Nanobody design against a YlxR domain-containing protein

The target is a YlxR domain-containing protein from Microbacteriaceae.

Target sequence: MELHRPGVSSCRVVTIRTCLGCRARTEPAHLVRIAARDGQAVIDPDRRLPGRGAWVHPTQRCVERAMRALPRALRQRHLDASPIERWALDGLDPSPDRRNERHMDN

Starting nanobody, numbered sequentially like the target: QVQLQESGGGLVQAGGSLRLSCAASGNISSIVWMGWYRQAPGKEREFVAGIYVDGYTEYADSVKGRFTISRDNAKNTVYLQMNSLKPEDTAVYYCAVEDEDSARRLGGIDYWGQGTQVTVSS

Predicted starting complex, target first:
Amino acid sequence: MELHRPGVSSCRVVTIRTCLGCRARTEPAHLVRIAARDGQAVIDPDRRLPGRGAWVHPTQRCVERAMRALPRALRQRHLDASPIERWALDGLDPSPDRRNERHMDN
Amino acid sequence: QVQLQESGGGLVQAGGSLRLSCAASGNISSIVWMGWYRQAPGKEREFVAGIYVDGYTEYADSVKGRFTISRDNAKNTVYLQMNSLKPEDTAVYYCAVEDEDSARRLGGIDYWGQGTQVTVSS
């Protein structure tokens, strides 16, 4: 069913992303965005971080494979992927608790 | 723009081999990744193999150990050597290219070839 919109494109754009782990092509709802920030790979659950992103199924297999390709995919020669590694070790929680990583306020 | 020309498809008996080629031309300086997808009738297009410009390779589990992707940088051409072919490998094989602006494009694949048919008879 085509949406009718005079004066603009009448076609709905179907958004497809490629999982960096398995290279399957699917809708973004099935994937988590990863972006580079200050030389680190971080998840972007709200899809708000600027710049180049990579997309991955939130499964151990896809994330493990994706980590090997992240520097190439994000164009970051010196990319620290330890935040993604921790995310995988913590069970792939889509909203990592950054505030709870602070043990002590000095 | 990038134009892709695939070749090397055909009919082969199970256990046989084929070599696919995909030559890229046009505005090729932005290419960061080239690869192959395949699509059998009634199925979705699926990943087969890919290679980054630095030579790092990726394979689908179903073809690992049987297929080898390689790149000739002087010719801007990627090859897919397909050995030990099975009837399940029967599909149209599409060359795919990702350029450095892929974050702005749908699906991460910026250009597709026209496809080349591979048919593996039992």

All structures and statements about binding here come from computed predictions of the interface, not from measurement.

Step 1. The binder mutations p.Glu58Gly+p.Glu100Gln are predicted to weaken binding greatly, and the starting design remains the template. Glu58 in CDR2 forms a salt bridge with target Arg23, and Glu100 in CDR3 forms one with target Arg75. The variant has no reliable pose. Losing two acids that face arginines may be why, but their effects cannot be separated.

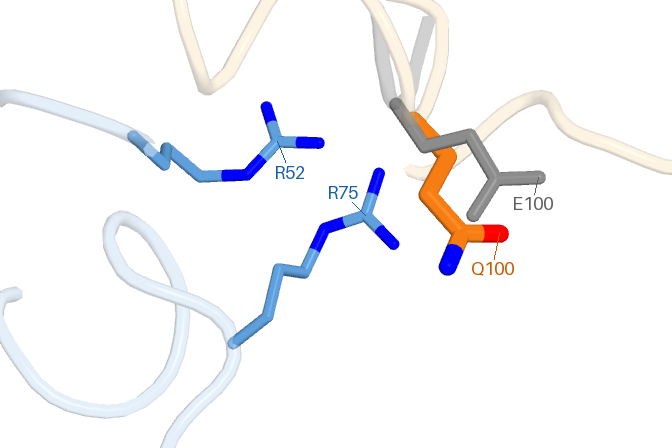
p.Glu100Gln overlaid on the template pose by target Arg52 and Arg75, with the old side chain gray, the new one orange and target residues blue. Here and below, any dashes link polar atoms that lie close in one sampled model; the text follows the consensus of the predictions, so the two can differ.

Step 2. With p.Trp33Ala in CDR1, predicted affinity decreases sharply. Trp33 lies against target Arg23, and without it the model cannot place the binder with confidence. A methyl group probably cannot replace the broad aromatic face that suits an arginine.

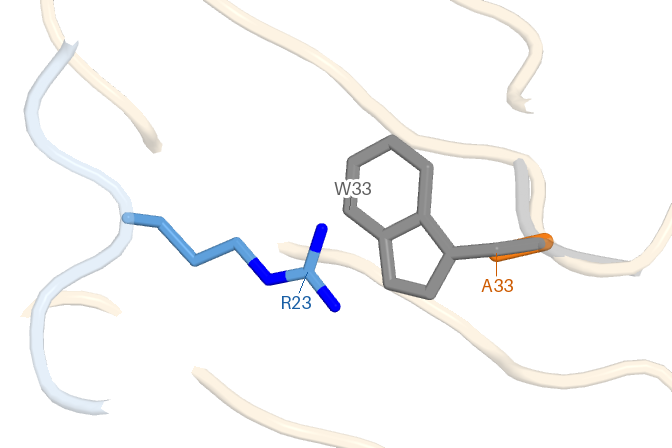
p.Trp33Ala overlaid on the template pose, with target Arg23.

Step 3. p.Gly108Asp in CDR3 is predicted to strengthen binding and becomes the template. Glycine only grazes target Thr18, whereas aspartate hydrogen-bonds to it, rests against Ile16 and forms a salt bridge with Arg25. Binder Gly107 also gains a backbone-to-backbone hydrogen bond with Thr18. A short acid seems well matched to the hydroxyl and positive charge on these target strands.

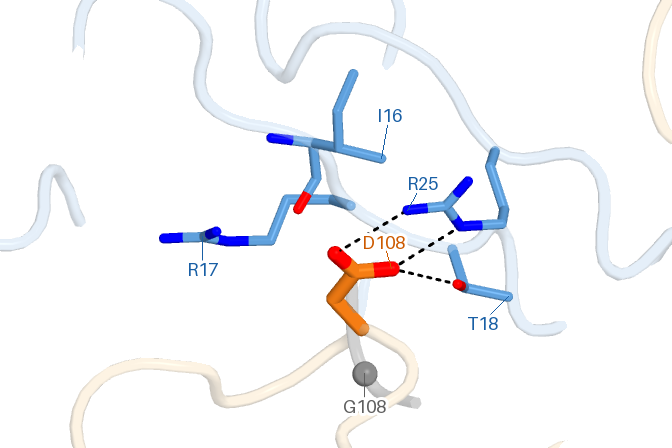
p.Gly108Asp with target Ile16, Arg17, Thr18 and Arg25.

Step 4. At the same position, p.Asp108Tyr is predicted to be deleterious, so Asp108 stays. Tyrosine loses the hydrogen bond and the salt bridge, and only brushes target Ile16 and Thr18. Its bulk apparently offers little in exchange.

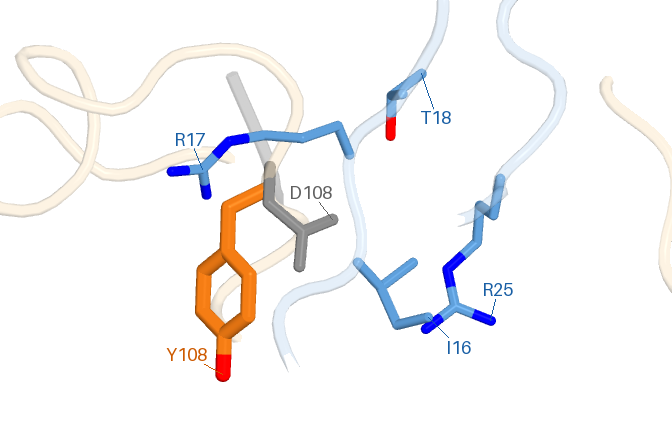
p.Asp108Tyr with target Ile16, Arg17, Thr18 and Arg25.

Step 5. Predicted affinity decreases steeply with p.Tyr56Glu+p.Ile109Ala. In the template, Tyr56 of CDR2 lies against Arg72 on a target helix, while Ile109 of CDR3 has only marginal contact with target Thr18 and Arg25. No dependable pose emerges. An acid may be a poor substitute for the ring, though Ile109 could also be supporting its own loop.

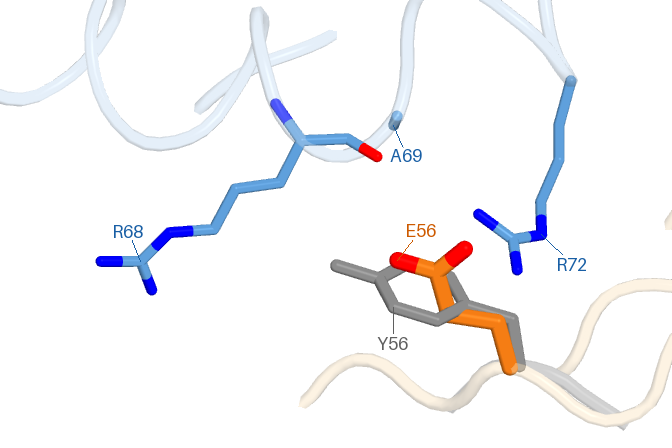
p.Tyr56Glu overlaid on the template pose, with target Arg68, Ala69 and Arg72.

Step 6. p.Glu58Asp+p.Arg104Glu is predicted to be strongly deleterious. Asp58 keeps the charge but loses the salt bridge to target Arg23, making only faint contact with Gly21 and Arg65. In CDR3, Arg104 has no consistent partner, and its replacement merely skims target Arg17, Arg52 and Gly53. Aspartate may be too short for position 58, although neither mutation is tested alone.

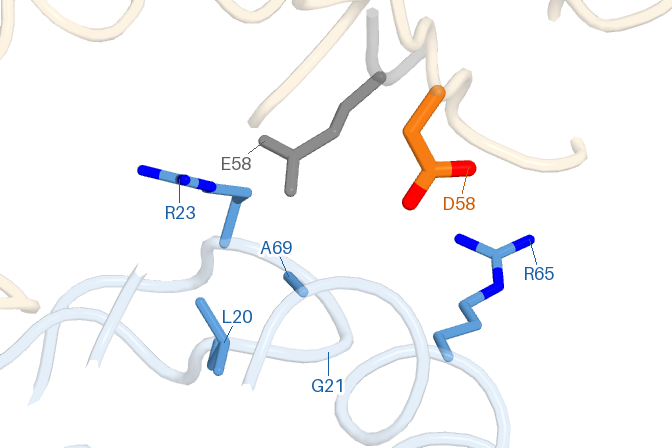
p.Glu58Asp with target Gly21, Arg23 and Arg65.

Step 7. The CDR3 pair p.Gly107Pro+p.Asp108Asn is predicted to weaken binding. Proline, which has no backbone NH, loses the main-chain hydrogen bond that Gly107 makes with target Thr18. Asn108 still touches Thr18, but without the hydrogen bond or the salt bridge to target Arg25. Binder Arg104 also comes near the like charge of target Arg52. Any of these changes could contribute.

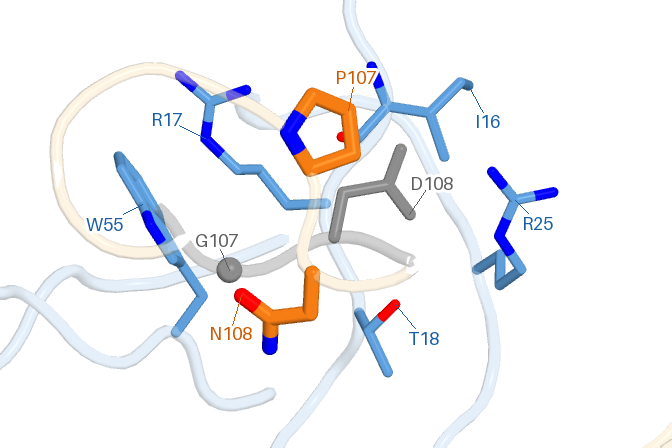
p.Gly107Pro+p.Asp108Asn with target Ile16, Arg17, Thr18 and Arg25.

Step 8. A large decrease in predicted affinity follows p.Tyr52Lys in CDR2. Tyr52 spans two parts of the target, hydrogen-bonding to Arg23 and packing against helical Ala69 and Arg72. The lysine variant cannot be docked reliably, plausibly because it removes that bridge and puts a positive charge between two arginines.

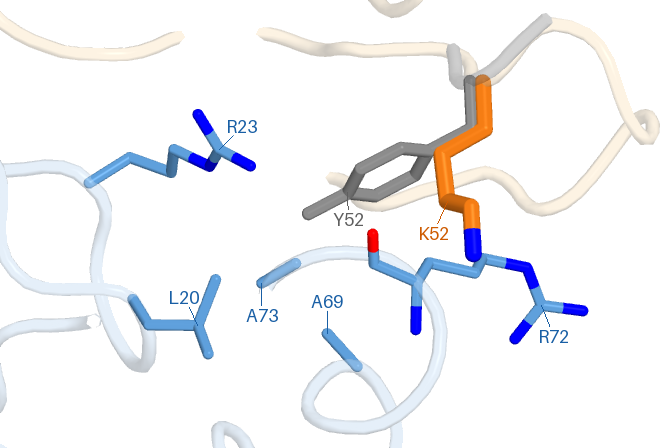
p.Tyr52Lys overlaid on the template pose, with target Arg23, Ala69 and Arg72.

Step 9. p.Glu100Leu+p.Gly107Arg, both in CDR3, is predicted to weaken binding severely. In the template, Glu100 pairs with target Arg75 and makes a backbone hydrogen bond to Arg52, while Gly107 bonds to the Thr18 backbone. The variant's placement is uncertain. Arginine adds bulk and positive charge beside a basic strand, but this step cannot apportion the loss.

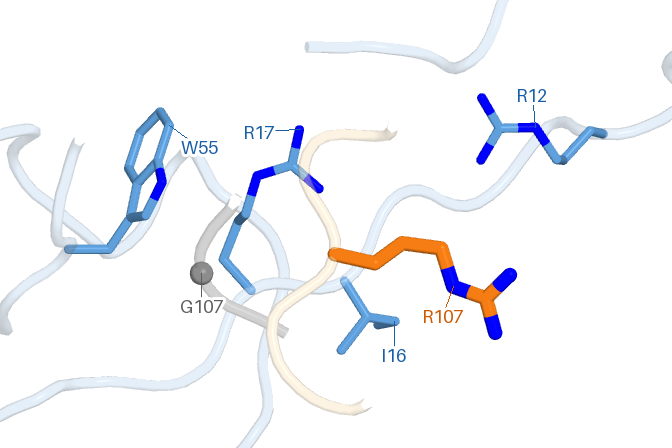
p.Gly107Arg overlaid on the template pose, with target Arg12, Ile16, Arg17 and Trp55.

Step 10. For p.Glu98Lys+p.Leu106Gly in CDR3, predicted affinity decreases drastically. Glu98 forms a salt bridge with target Arg23, and Leu106 packs against target Arg52, with backbone hydrogen bonds to Arg17 and Trp55. No trustworthy pose remains. Lysine would be expected to repel Arg23, and glycine may loosen the loop.

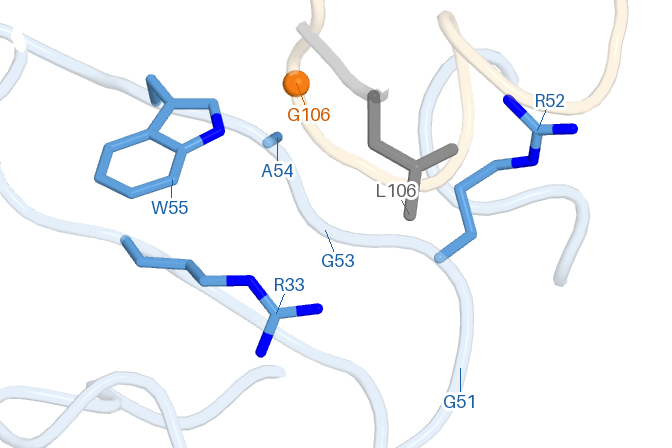
p.Leu106Gly overlaid on the template pose, with target Arg52, Gly53, Ala54 and Trp55.

Step 11. p.Glu98Gln+p.Glu100Leu is predicted to be beneficial, and both mutations join the template. Gln98 trades the salt bridge with target Arg23 for a hydrogen bond. Leu100 gives up the salt bridge with target Arg75, keeps the backbone bond to Arg52, and packs against Arg52, Leu74 and Arg75. The pose shifts: the backbones of binder Ser29 and Ile31 now hydrogen-bond to Arg75, while binder Tyr59 and Asp61 lose their bonds to target Arg65. The new packing and hydrogen bonds seem to outweigh the lost ion pairs. Leu100 also appears in step 9, so the loss there probably involves Arg107 or the absence of Gln98.

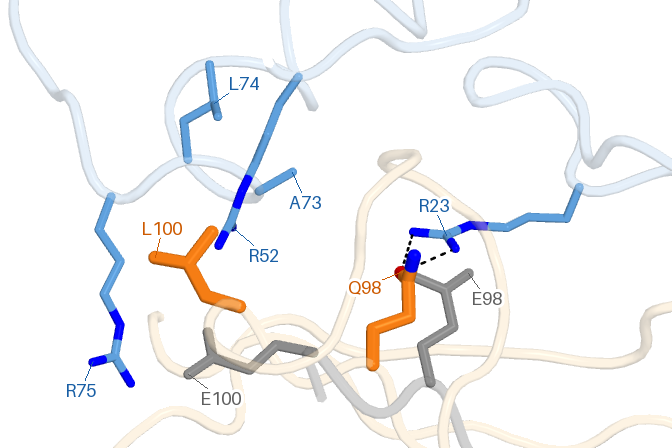
p.Glu98Gln+p.Glu100Leu with target Arg23, Arg52, Leu74 and Arg75.

Step 12. p.Ile31Leu+p.Tyr56Val is predicted to be highly deleterious. Ile31 in CDR1 bonds to target Arg75 through its backbone, and Tyr56 covers target Arg68 and Arg72, but neither replacement holds a stable contact. Binder Ser29 and Val32 also release Arg75, and a new salt bridge to it from binder Asp101 evidently does not compensate. As in step 5, the loss of the Tyr56 ring is a suspect, but again a second mutation is present.

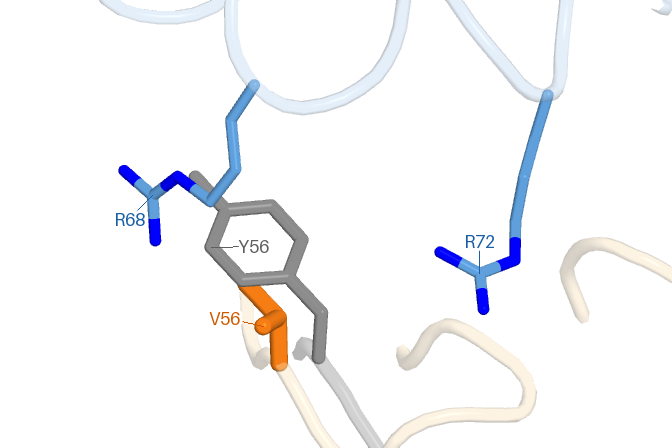
p.Tyr56Val with target Arg68 and Arg72.

Step 13. Predicted affinity decreases dramatically with p.Asp108Ala. Alanine cannot make the side-chain hydrogen bond that Asp108 offers target Thr18, and the pose becomes unreliable. This agrees with the preference for aspartate here, though one bond hardly explains so large a change.

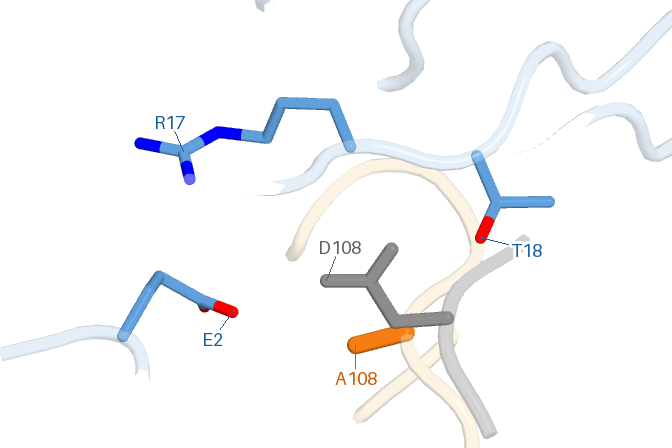
p.Asp108Ala overlaid on the template pose, with target Glu2, Arg17 and Thr18.

Step 14. With p.Arg105Gly in CDR3, predicted affinity increases, and the variant becomes the template. Arg105 presses against target Arg17, placing two positive charges together. Glycine has only slight contact with target Arg52 and Gly53, so the gain probably comes from relieved repulsion, perhaps helped by a more flexible backbone.

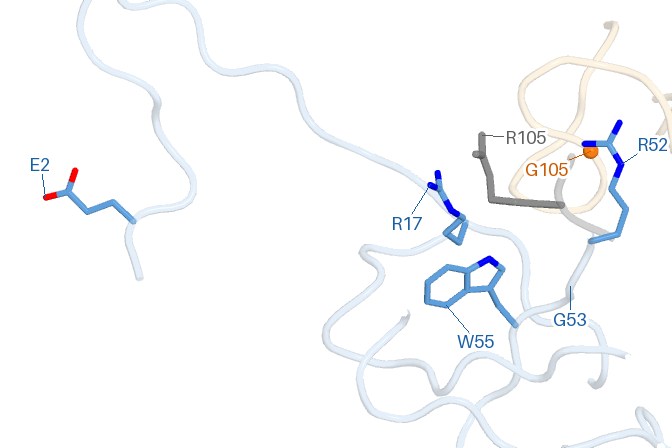
p.Arg105Gly with target Arg17, Arg52 and Gly53.

Step 15. p.Leu100Met+p.Leu106Phe is predicted to weaken binding. Met100 contacts target Arg52 but lacks leucine's packing against Leu74 and Arg75. Leu106 rests on target Ala73 and Leu74, whereas Phe106 reaches Leu20, Arg23, Ala54 and Ala73 and bonds to the Gly53 backbone. Binder Ser29 and Ile31 lose their bonds to Arg75. The wider reach of phenylalanine does not appear to offset the weaker hold on Leu74 and Arg75.

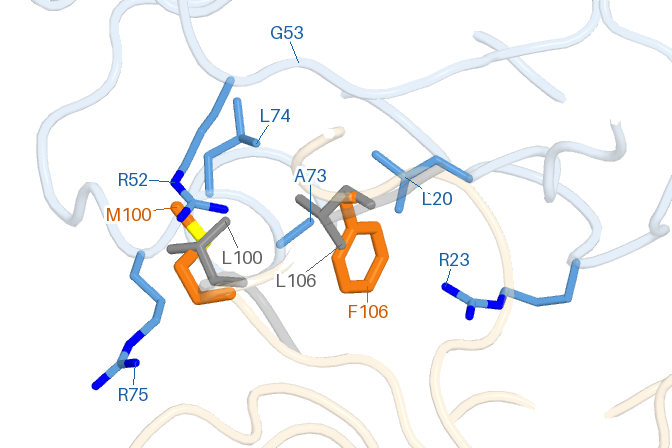
p.Leu100Met+p.Leu106Phe with target Leu20, Arg23, Arg52, Ala73, Leu74 and Arg75.

Step 16. On its own, p.Leu106Arg is predicted to be deleterious. The residue leaves the nonpolar patch of target Ala73 and Leu74 and makes a backbone hydrogen bond to Arg17, close to that residue's positive charge. Binder Leu100 loses Leu74, and Ser29 and Ile31 again let go of Arg75. Lost packing and charge repulsion are both plausible causes.

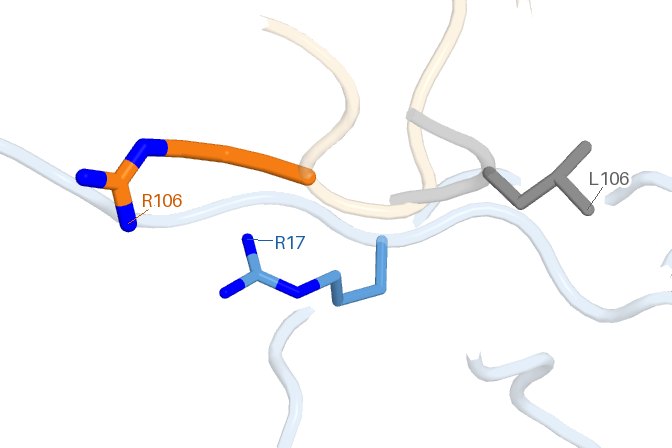
p.Leu106Arg by target Arg17, with the template overlaid on the variant's pose.

Step 17. Predicted affinity decreases with p.Val32Leu in CDR1. Valine packs against target Arg75, but the longer leucine contacts Arg72 instead. The Ser29 and Ile31 bonds to Arg75 disappear, as does the contact of binder Tyr52 with target Ala73. The smaller side chain seems to let CDR1 sit properly against Arg75.

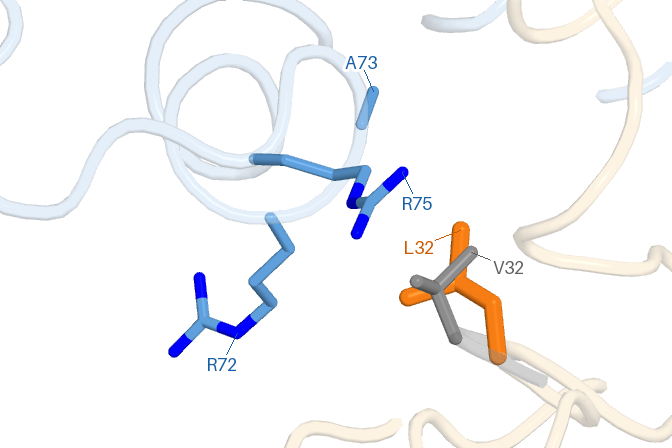
p.Val32Leu with target Arg72, Ala73 and Arg75.

The best design is the template from step 14, carrying p.Glu98Gln+p.Glu100Leu+p.Arg105Gly+p.Gly108Asp. Its interface is modelled with confidence, and its predicted affinity is far higher than that of the starting nanobody.

Final sequence: QVQLQESGGGLVQAGGSLRLSCAASGNISSIVWMGWYRQAPGKEREFVAGIYVDGYTEYADSVKGRFTISRDNAKNTVYLQMNSLKPEDTAVYYCAVQDLDSARGLGDIDYWGQGTQVTVSS

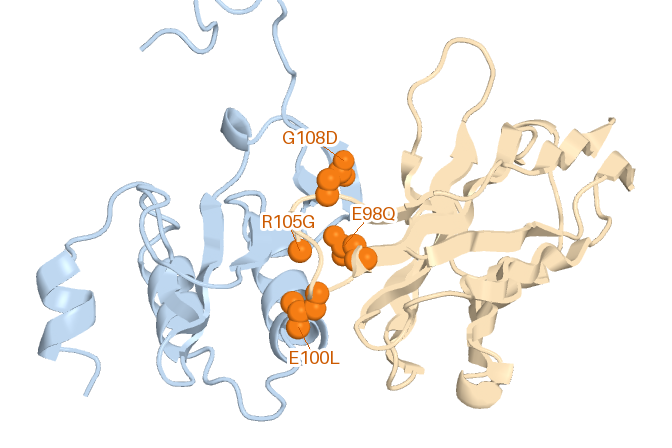
The whole final complex, with the target pale blue, the binder pale orange and the side chains that differ from the start as orange spheres.

On this arginine-rich target, the predictions favor aromatic side chains and precisely placed acids. Target Arg23 is central, surrounded by binder Trp33, Phe47 and Tyr52, a full-length acid at Glu58 and a hydrogen-bonding partner at Gln98. Target Arg72 takes the rings of Tyr52 and Tyr56 and the charge of Asp54. Single mutations give the clearest support for Trp33, Tyr52 and Asp108, the last of which engages target Thr18 and Arg25 next to the backbone bond from Gly107. In the framework, Tyr37 and Trp112 pack against target Arg25, and Asp61 pairs with Arg61 and Arg65 in the final model.

Around target Ala73, Leu74 and Arg75, the predictions favor nonpolar side chains of moderate size: leucine at binder positions 100 and 106, and valine at 32, with the CDR1 backbone bonded to Arg75. They disfavor positive charge at 52, 105 and 106, removal of the interface aromatics, and larger residues that pull CDR1 off Arg75. An acid opposite every arginine is not required, since the favored design gives up two of them.